# Editing a nanobody against a YgiT-type zinc finger protein

The nanobody covers a surface of strands, loops and a helix on a YgiT-type zinc finger protein from Paenibacillus. All structures and binding outcomes here are predictions, with no affinity measurements behind them.

Target: MSVKACVMCGSTNLKKVDIDYPLESDSVKSLKIPATKCCHCGEEYINGREVKVIEQIVKTLNEQAVGA

Starting nanobody: QVQLQESGGGLVQAGGSLRLSCAASGRTSSIYLMGWFRQAPGKEREFVATIGWNGGATYYTDSVKGRFTISRDNAKNTVYLQMNSLKPDDTAVYYCAATSFRIDWYGDEDGYSYWGQGTQVTVSS

Structure prediction before any mutation:
């Protein structure tokens, strides 16, 4: 679990949420992924693990669209 | 779809200075953070400094604060690392890195999608 404060405002009032993350894909518009929300400023963040997941999914979708 | 190209590495005596440059090309409007990591021989790669693309906020690892300054030139899509008062412990391969994601920690290397080839910085005593 991340113990970091909000990157934008410094608040430690953070909670885990699921967000609909928009994709740069013609076939799939968004993914539901885990994120950390700052309760003070409302910004929503993901960690590097989720970045790698998103990148792999987008790569796979784009390769399938080209190949189809 | 961002390409990063580093320059400015080299050999310098302790106490000296170097300026690294990293030029970004491609879909640069999507960049959120851009900065530098380094990897010394036998060690894991570590965060050095990063700069926010839109707001210009800067972040540094503690060991370089006061000695290194990160800056950017938005017109050239280029980030610079001014390294002063160099120490032998600063010897490493320095990698430029960028991400388009809102990552929860600016030093999380897994959150950076784009990486340069690395430039060697060697500080002799």
């Amino acid at each position: 679990m991340s113990v970091k404060a909000c990157v934008m405002c410094g608040s430690t009032n953070l909670k885990k949420v699921d967000i609909d993350y928009p994709l740069e894909s013609d076939s799939v518009k968004s993914l539901k992924i885990p994120a950390t929300k700052c309760c003070h400023c409302g910004e929503e963040y993901i960690n590097g693990r989720e970045v790698k997941v998103i990148e792999q999914i987008v790569k796979t979708l784009n390769e399938q669209a080209v190949g189809a | 779809q961002v390409q990063l190209q580093e320059s400015g590495g080299g050999l310098v005596q302790a106490g000296g200075s170097l300026r690294l440059s990293c030029a970004a090309s491609g879909r640069t409007s999507s960049i959120y953070l851009m900065g530098w990591f380094r990897q010394a021989p036998g060690k894991e790669r570590e965060f050095v400094a990063t700069i926010g693309w839109n707001g210009g906020a800067t972040y540094y690892t503690d060991s370089v604060k006061g000695r290194f300054t990160i800056s950017r030139d938005n017109a050239k899509n280029t980030v610079y690392l001014q390294m002063n008062s160099l120490k032998p412990d600063d010897t490493a391969v320095y990698y430029c890195a960028a991400t388009s994601f809102r990552i929860d920690w600016y030093g999380d290397e897994d959150g950076y999608s784009y990486w340069g080839q690395g430039t060697q910085v060697t500080v002799s005593s």

Numbering runs sequentially along each chain, without an antibody numbering scheme. Residues belong to the binder unless assigned to the target. Each variant is built on and compared with the current lead, initially the starting nanobody, and edits carry forward only when the lead changes.

## Variant 1

What happens with p.Ile103Ser and p.Asp110Trp in CDR3?

Result: The variant ranks far lower. Ile103 grazes target Val7, Tyr45, Ile46 and Val51, while Asp110 rests against target Gly48 and Lys52. Lost hydrophobicity or added bulk could be responsible, but no reliable complex emerges to show which.

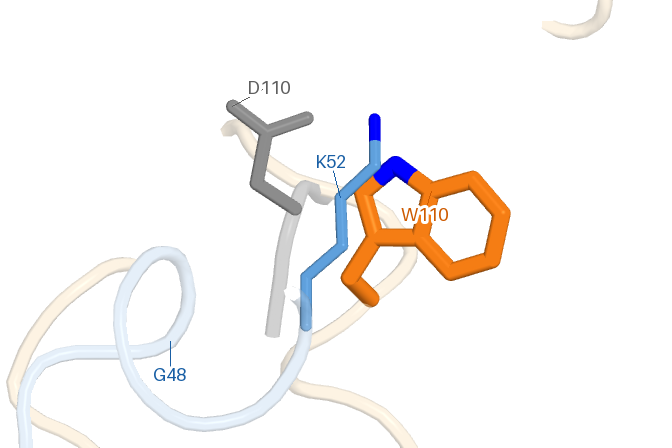
Edit p.Asp110Trp beside target Gly48 and Lys52, with the old side chain gray, the new one orange and target residues blue. Dashes in these pictures mark polar contacts in a single prediction; only those that persist from model to model count as bonds in the text.

## Variant 2

How do p.Gly52Leu and p.Asn54Ser in CDR2 fare with p.Arg102Pro?

Result: The combination is predicted to be tolerated, without displacing the current lead. Leu52 gains hydrophobic contact with target Val7 and Met8; position 54 stays uninvolved. Pro102 gives up arginine's salt bridge to target Glu43 and packing against target Tyr45, but keeps the backbone hydrogen bond to target Ile46. Gain and loss may cancel.

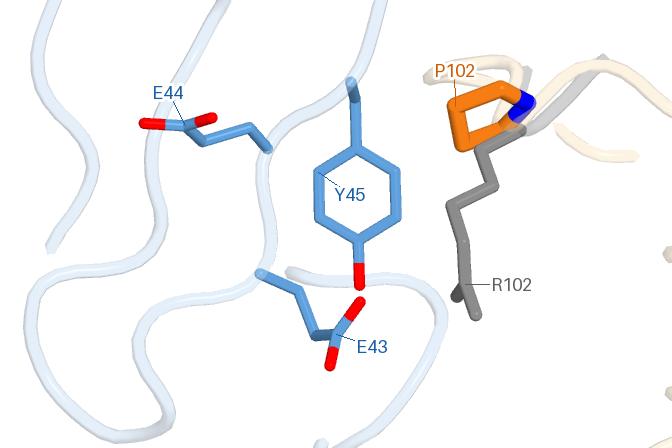
Edit p.Arg102Pro with target Glu43, Glu44 and Tyr45.

## Variant 3

What do p.Phe101Tyr and p.Tyr112Glu do in CDR3?

Result: They rank much worse. Phe101 lies against target Tyr21, Ile46, Val51, Ile54 and Glu55, a largely hydrophobic patch, whereas Tyr112 has no stable target contact. The variant's placement is too uncertain to explain the drop.

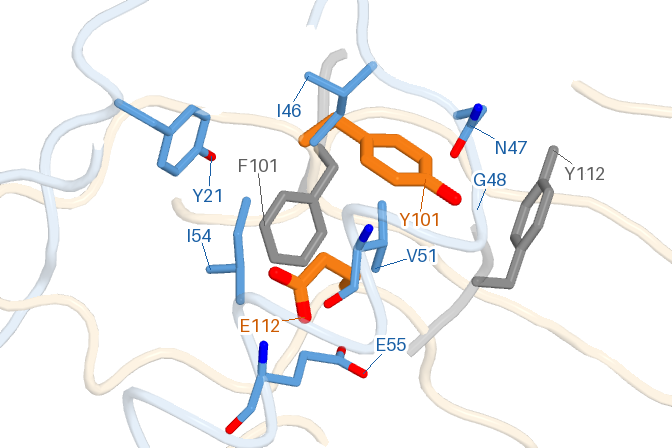
Edits p.Phe101Tyr and p.Tyr112Glu, laid onto the earlier pose, with target Tyr21, Ile46, Val51 and Glu55.

## Variant 4

What if p.Phe101Tyr accompanies p.Arg102Tyr?

Result: This pair is predicted to be severely damaging. Tyrosine cannot reproduce Arg102's salt bridge to target Glu43, but proline was tolerated without it, so charge alone seems an insufficient explanation. No dependable pose is found.

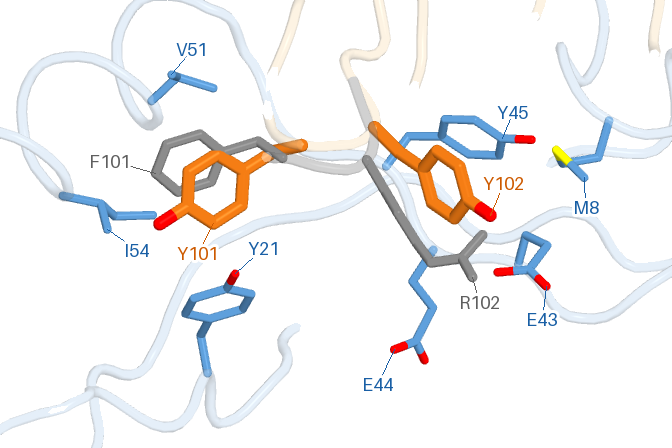
Edits p.Phe101Tyr and p.Arg102Tyr with target Tyr21, Glu43 and Tyr45.

## Variant 5

How does CDR3 take p.Phe101Gly and p.Asp108Val?

Result: The design ranks far lower. Glycine removes the ring covering the hydrophobic patch, and valine lacks the side-chain oxygen with which Asp108 hydrogen-bonds to the backbone of target Gly48. Either loss could matter; the new binding geometry is unresolved.

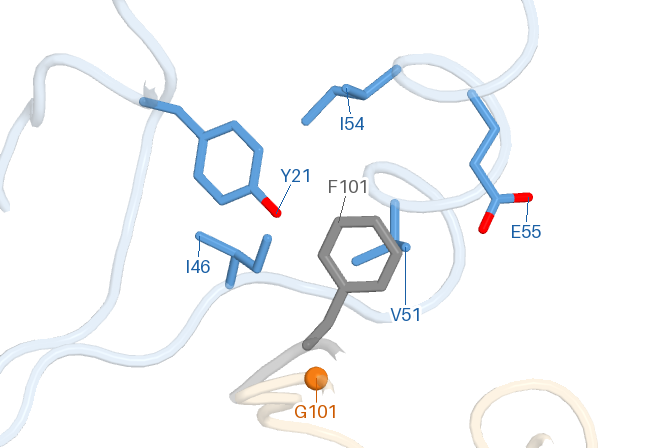
Edit p.Phe101Gly with target Tyr21, Ile46, Val51 and Ile54.

## Variant 6

What follows from p.Gly52Leu, p.Phe101Tyr and p.Trp105Asp?

Result: The variant ranks better and becomes the current lead. Leu52 again reaches target Val7 and Met8, and Tyr101 covers the same patch as phenylalanine. Asp105 drops tryptophan's contact with target Lys4, and Ser113 loses its hydrogen bond to target Glu55. The added hydrophobic contact plausibly helps, and Tyr101 evidently fits in this company.

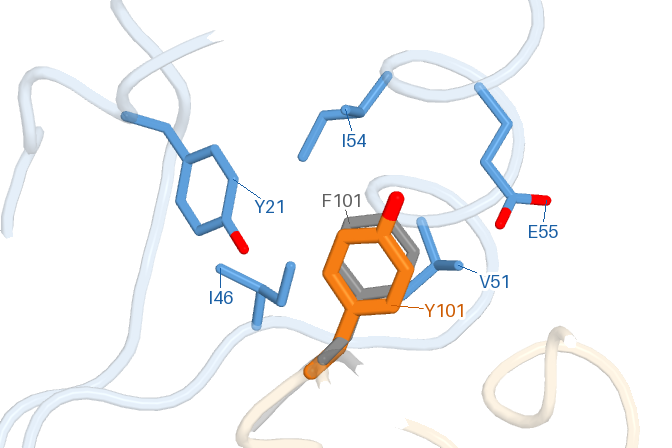
Edit p.Phe101Tyr with target Tyr21, Ile46, Val51 and Glu55.

## Variant 7

Where do p.Tyr101Trp, p.Arg102Lys and p.Ile103Ser leave the design?

Result: It ranks much lower. Trp101 keeps the patch and adds a hydrogen bond to target Glu55, Lys102 preserves arginine's interactions, and Ser103 still only skims the target. These contacts do not explain the fall, although Ser103 also appears in variant 1.

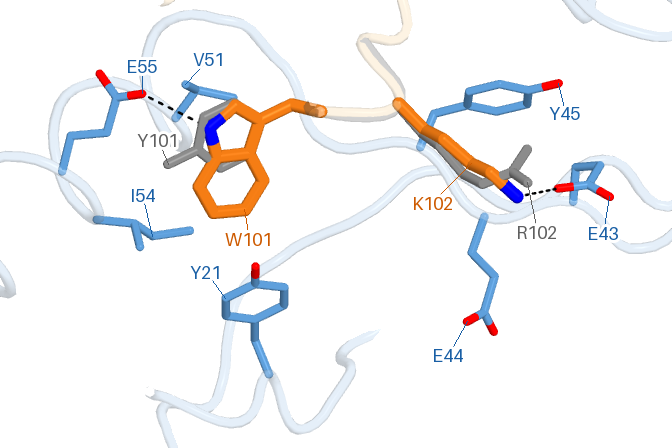
Edits p.Tyr101Trp and p.Arg102Lys with target Tyr21, Glu43, Tyr45 and Glu55.

## Variant 8

What is the effect of p.Tyr101Phe with p.Asp108Asn?

Result: The ranking is essentially unchanged, and the current lead stays. Phe101 retains the patch except for target Ile46, while Asn108, like the aspartate, only brushes the start of the target helix. Tyrosine's hydroxyl appears dispensable.

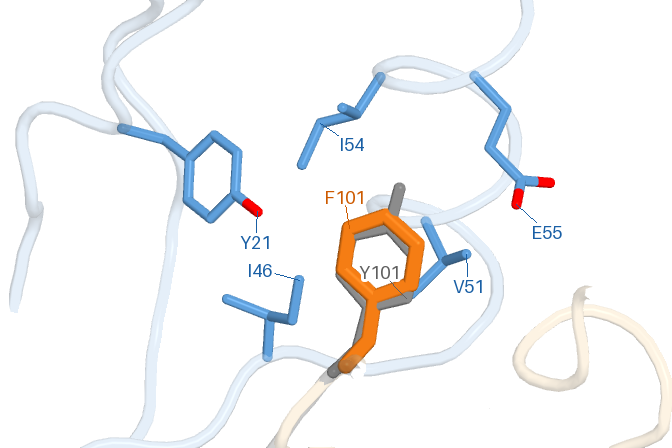
Edit p.Tyr101Phe with target Tyr21, Ile46, Val51 and Ile54.

## Variant 9

How does p.Tyr32Asn in CDR1 combine with p.Arg102Asn and p.Ile103Tyr?

Result: The trio is predicted to be strongly damaging. Asn32 loses faint contacts with target Val7, Met8 and Tyr45. Asn102 replaces the salt bridge with hydrogen bonds to target Glu43 and the Glu44 backbone. Tyr103 moves onto target Asn47 and Gly48, perhaps because its ring does not fit isoleucine's space.

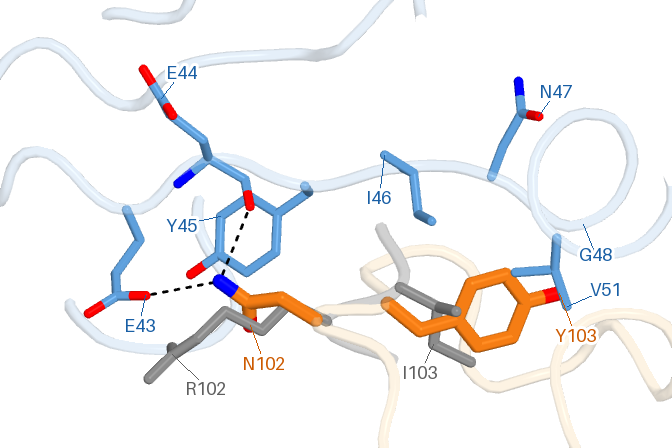
Edits p.Arg102Asn and p.Ile103Tyr with target Glu43, Glu44, Asn47 and Gly48.

## Variant 10

What comes of p.Gly55Gln in CDR2 with p.Arg102Lys?

Result: The pair is predicted to be advantageous and forms the new current lead. Gln55 reaches target Met8, which glycine did not, while Lys102 maintains arginine's interactions. Tyr59 now meets target Val7, and Asp105 forms a salt bridge with target Lys4. Broader coverage of the target's Val7–Met8 loop may contribute.

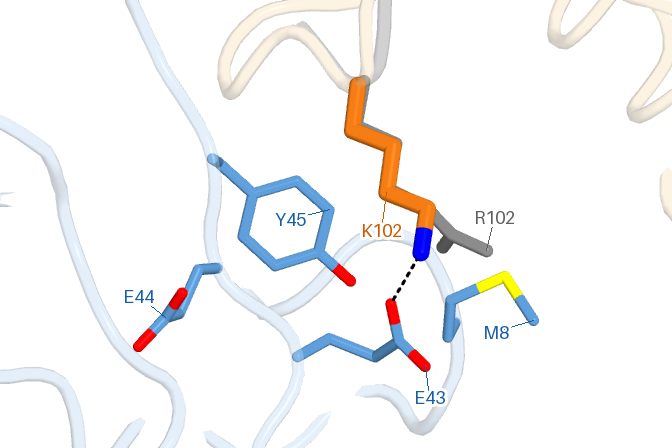
Edit p.Arg102Lys with target Met8, Glu43 and Tyr45.

## Variant 11

How do p.Leu52Ser, p.Tyr101Val and p.Lys102Arg compare?

Result: They rank far worse. Ser52 lets go of target Val7 and Met8. Val101 holds target Ile46 and Val51 but no longer reaches Tyr21, Ile54 or Glu55 on the target. Arg102 matches lysine's contacts, so the smaller side chains are the likelier causes.

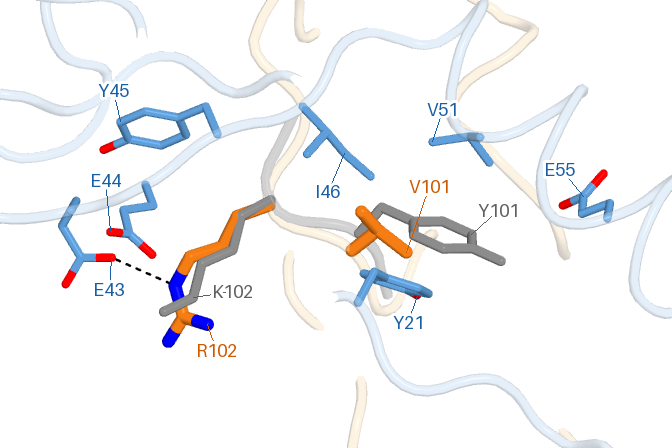
Edits p.Tyr101Val and p.Lys102Arg with target Tyr21, Glu43, Ile46 and Val51.

## Variant 12

What happens under p.Lys102His, p.Ile103Leu and p.Asp110Asn?

Result: The set is predicted to be tolerated, leaving the current lead in place. His102 hydrogen-bonds to target Glu43 instead of forming a salt bridge, and Leu103 touches lightly, like isoleucine. Asn110 keeps its packing but loses a salt bridge to target Lys52. New backbone bonds to target Met1 and Val3 may offset these losses and reduced CDR2 contact.

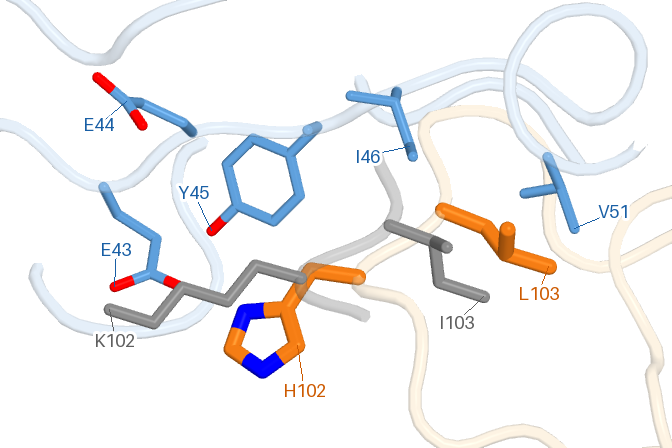
Edits p.Lys102His and p.Ile103Leu with target Glu43, Tyr45 and Ile46.

## Variant 13

What do p.Asp104Gln and p.Gly111Leu do to CDR3?

Result: The variant ranks much lower. Gln104 reaches toward target Val3 and Ala5, losing aspartate's backbone hydrogen bond to target Ile46. Leu111 presses on target Gly48 and Val51, which glycine merely grazed, while Tyr101 loses target Ile54. The larger side chains may push the loop out of position.

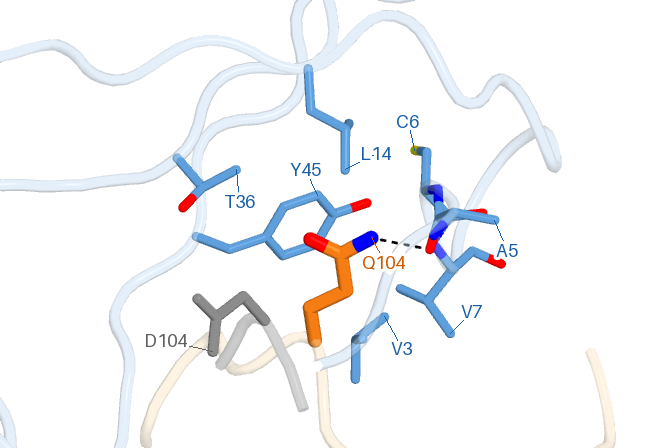
Edit p.Asp104Gln with target Val3, Ala5 and Tyr45.

## Variant 14

How does the design respond to p.Tyr32Asp, p.Tyr101Val and p.Tyr106Asp?

Result: The edits are predicted to be heavily damaging. Tyr32 and Tyr106 both lie lightly against target Val7, a poor neighbor for charged aspartates, and Val101 again removes the ring from the hydrophobic patch. Without a trustworthy pose, these explanations remain tentative.

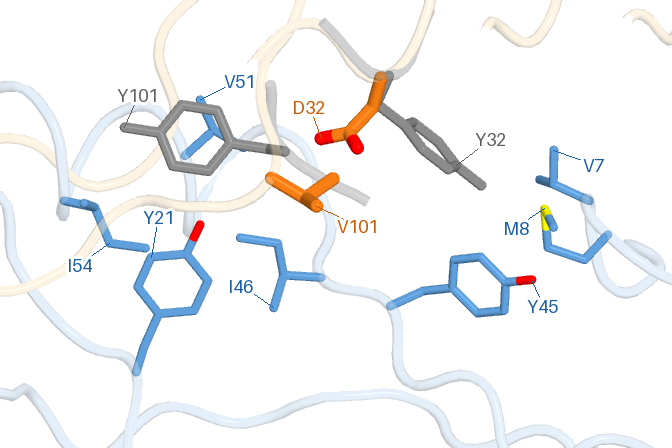
Edits p.Tyr101Val and p.Tyr32Asp, laid onto the earlier pose, with target Val7, Met8, Tyr21 and Val51.

## Variant 15

What is the outcome of p.Ala57Asn in CDR2 with p.Asp108Thr?

Result: It ranks higher and takes over as the current lead. Asn57's amide hydrogen-bonds to the backbone of target Met8, where alanine made no lasting contact. Thr108 sheds a marginal contact with target Gly48. Asp105 trades target Lys4 for packing against target Asn47 and a hydrogen bond to the target's Gly48 backbone. Either new bond could help.

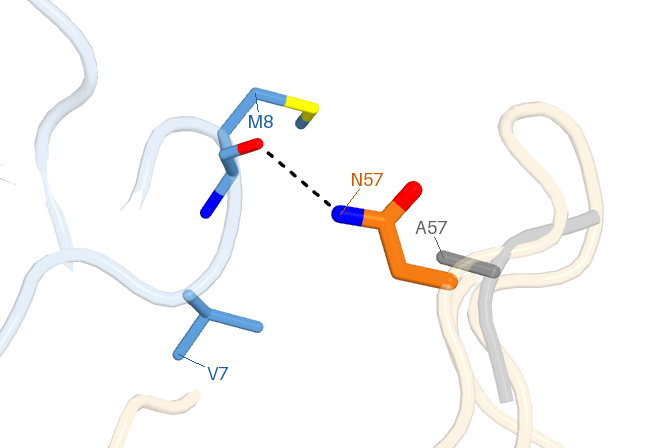
Edit p.Ala57Asn with target Val7 and Met8.

## Variant 16

What results from p.Gln55Ser, p.Tyr59Phe and p.Asp105Ala?

Result: This variant ranks worse. Ser55 scarcely reaches target Met8, Phe59 lacks the hydroxyl that bonded to the backbone of target Val7, and Ala105 abandons target Asn47 and Gly48. New hydrogen bonds from Asn57 and Asp104 apparently do not compensate.

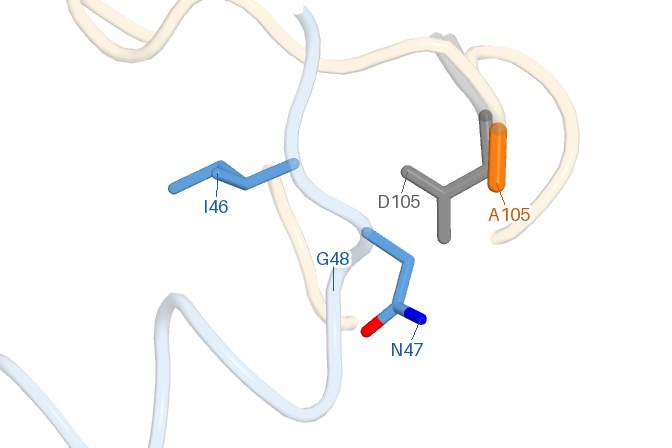
Edit p.Asp105Ala with target Ile46, Asn47 and Gly48.

## Variant 17

How do p.Asn57Arg and p.Asp110Asn fare?

Result: They rank about level with the current lead, which stays. Arg57 exchanges the backbone hydrogen bond for glancing contacts along target Val7 to Gly10. Asn110 packs like aspartate against target Gly48 and Lys52, and Asp105 gains a hydrogen bond to target Asn47. Neither Asn57's bond nor the charge at 110 appears essential.

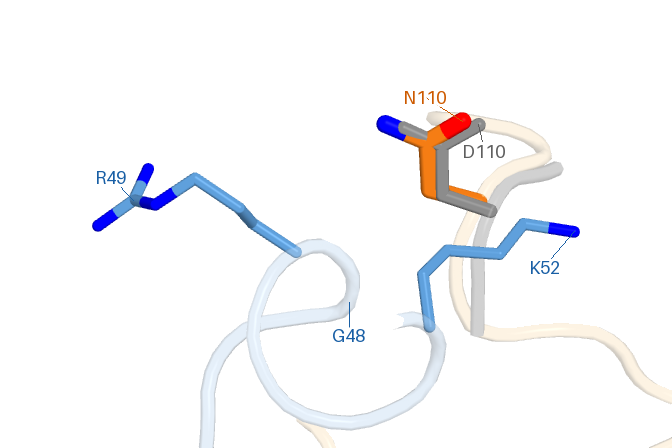
Edit p.Asp110Asn with target Gly48, Arg49 and Lys52.

## What this target wants from a binder

Variant 15 is the best design, ranking far higher than the start with a confidently predicted interface. It carries p.Gly52Leu, p.Gly55Gln, p.Ala57Asn, p.Phe101Tyr, p.Arg102Lys, p.Trp105Asp and p.Asp108Thr.

Final nanobody: QVQLQESGGGLVQAGGSLRLSCAASGRTSSIYLMGWFRQAPGKEREFVATILWNQGNTYYTDSVKGRFTISRDNAKNTVYLQMNSLKPDDTAVYYCAATSYKIDDYGTEDGYSYWGQGTQVTVSS

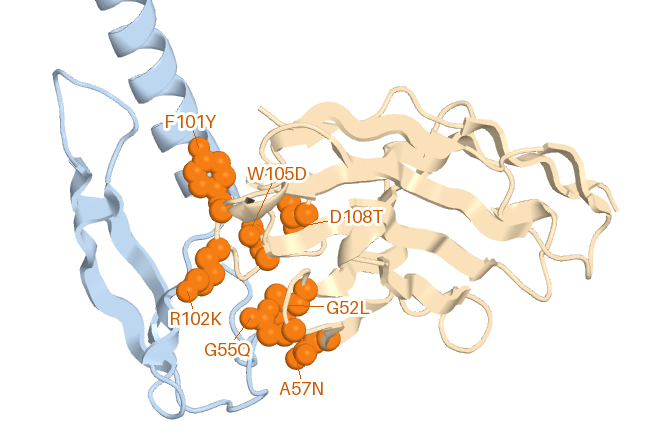
The final complex, with the target pale blue, the binder pale orange and side chains that differ from the start as orange spheres.

In CDR3, the predictions favor phenylalanine or tyrosine at 101 over target Tyr21, Ile46 and Val51, and an aliphatic residue at 103. Positions 102 and 104 pair their backbones with target Ile46. Lysine or arginine at 102 complements target Glu43, though the charge seems negotiable. Aspartate suits 104 and 105, and either aspartate or asparagine fits 110.

In CDR2, they favor covering target Val7 and Met8 with hydrophobic Leu52 and long Gln55, while polar Asn57 and Tyr59 bond to that loop's backbone.

They disfavor small residues at 101, serine or tyrosine at 103, added bulk at 104, 110 or 111, and replacing the tyrosines near target Val7. Every variant combines edits, so these single-position preferences remain inferences.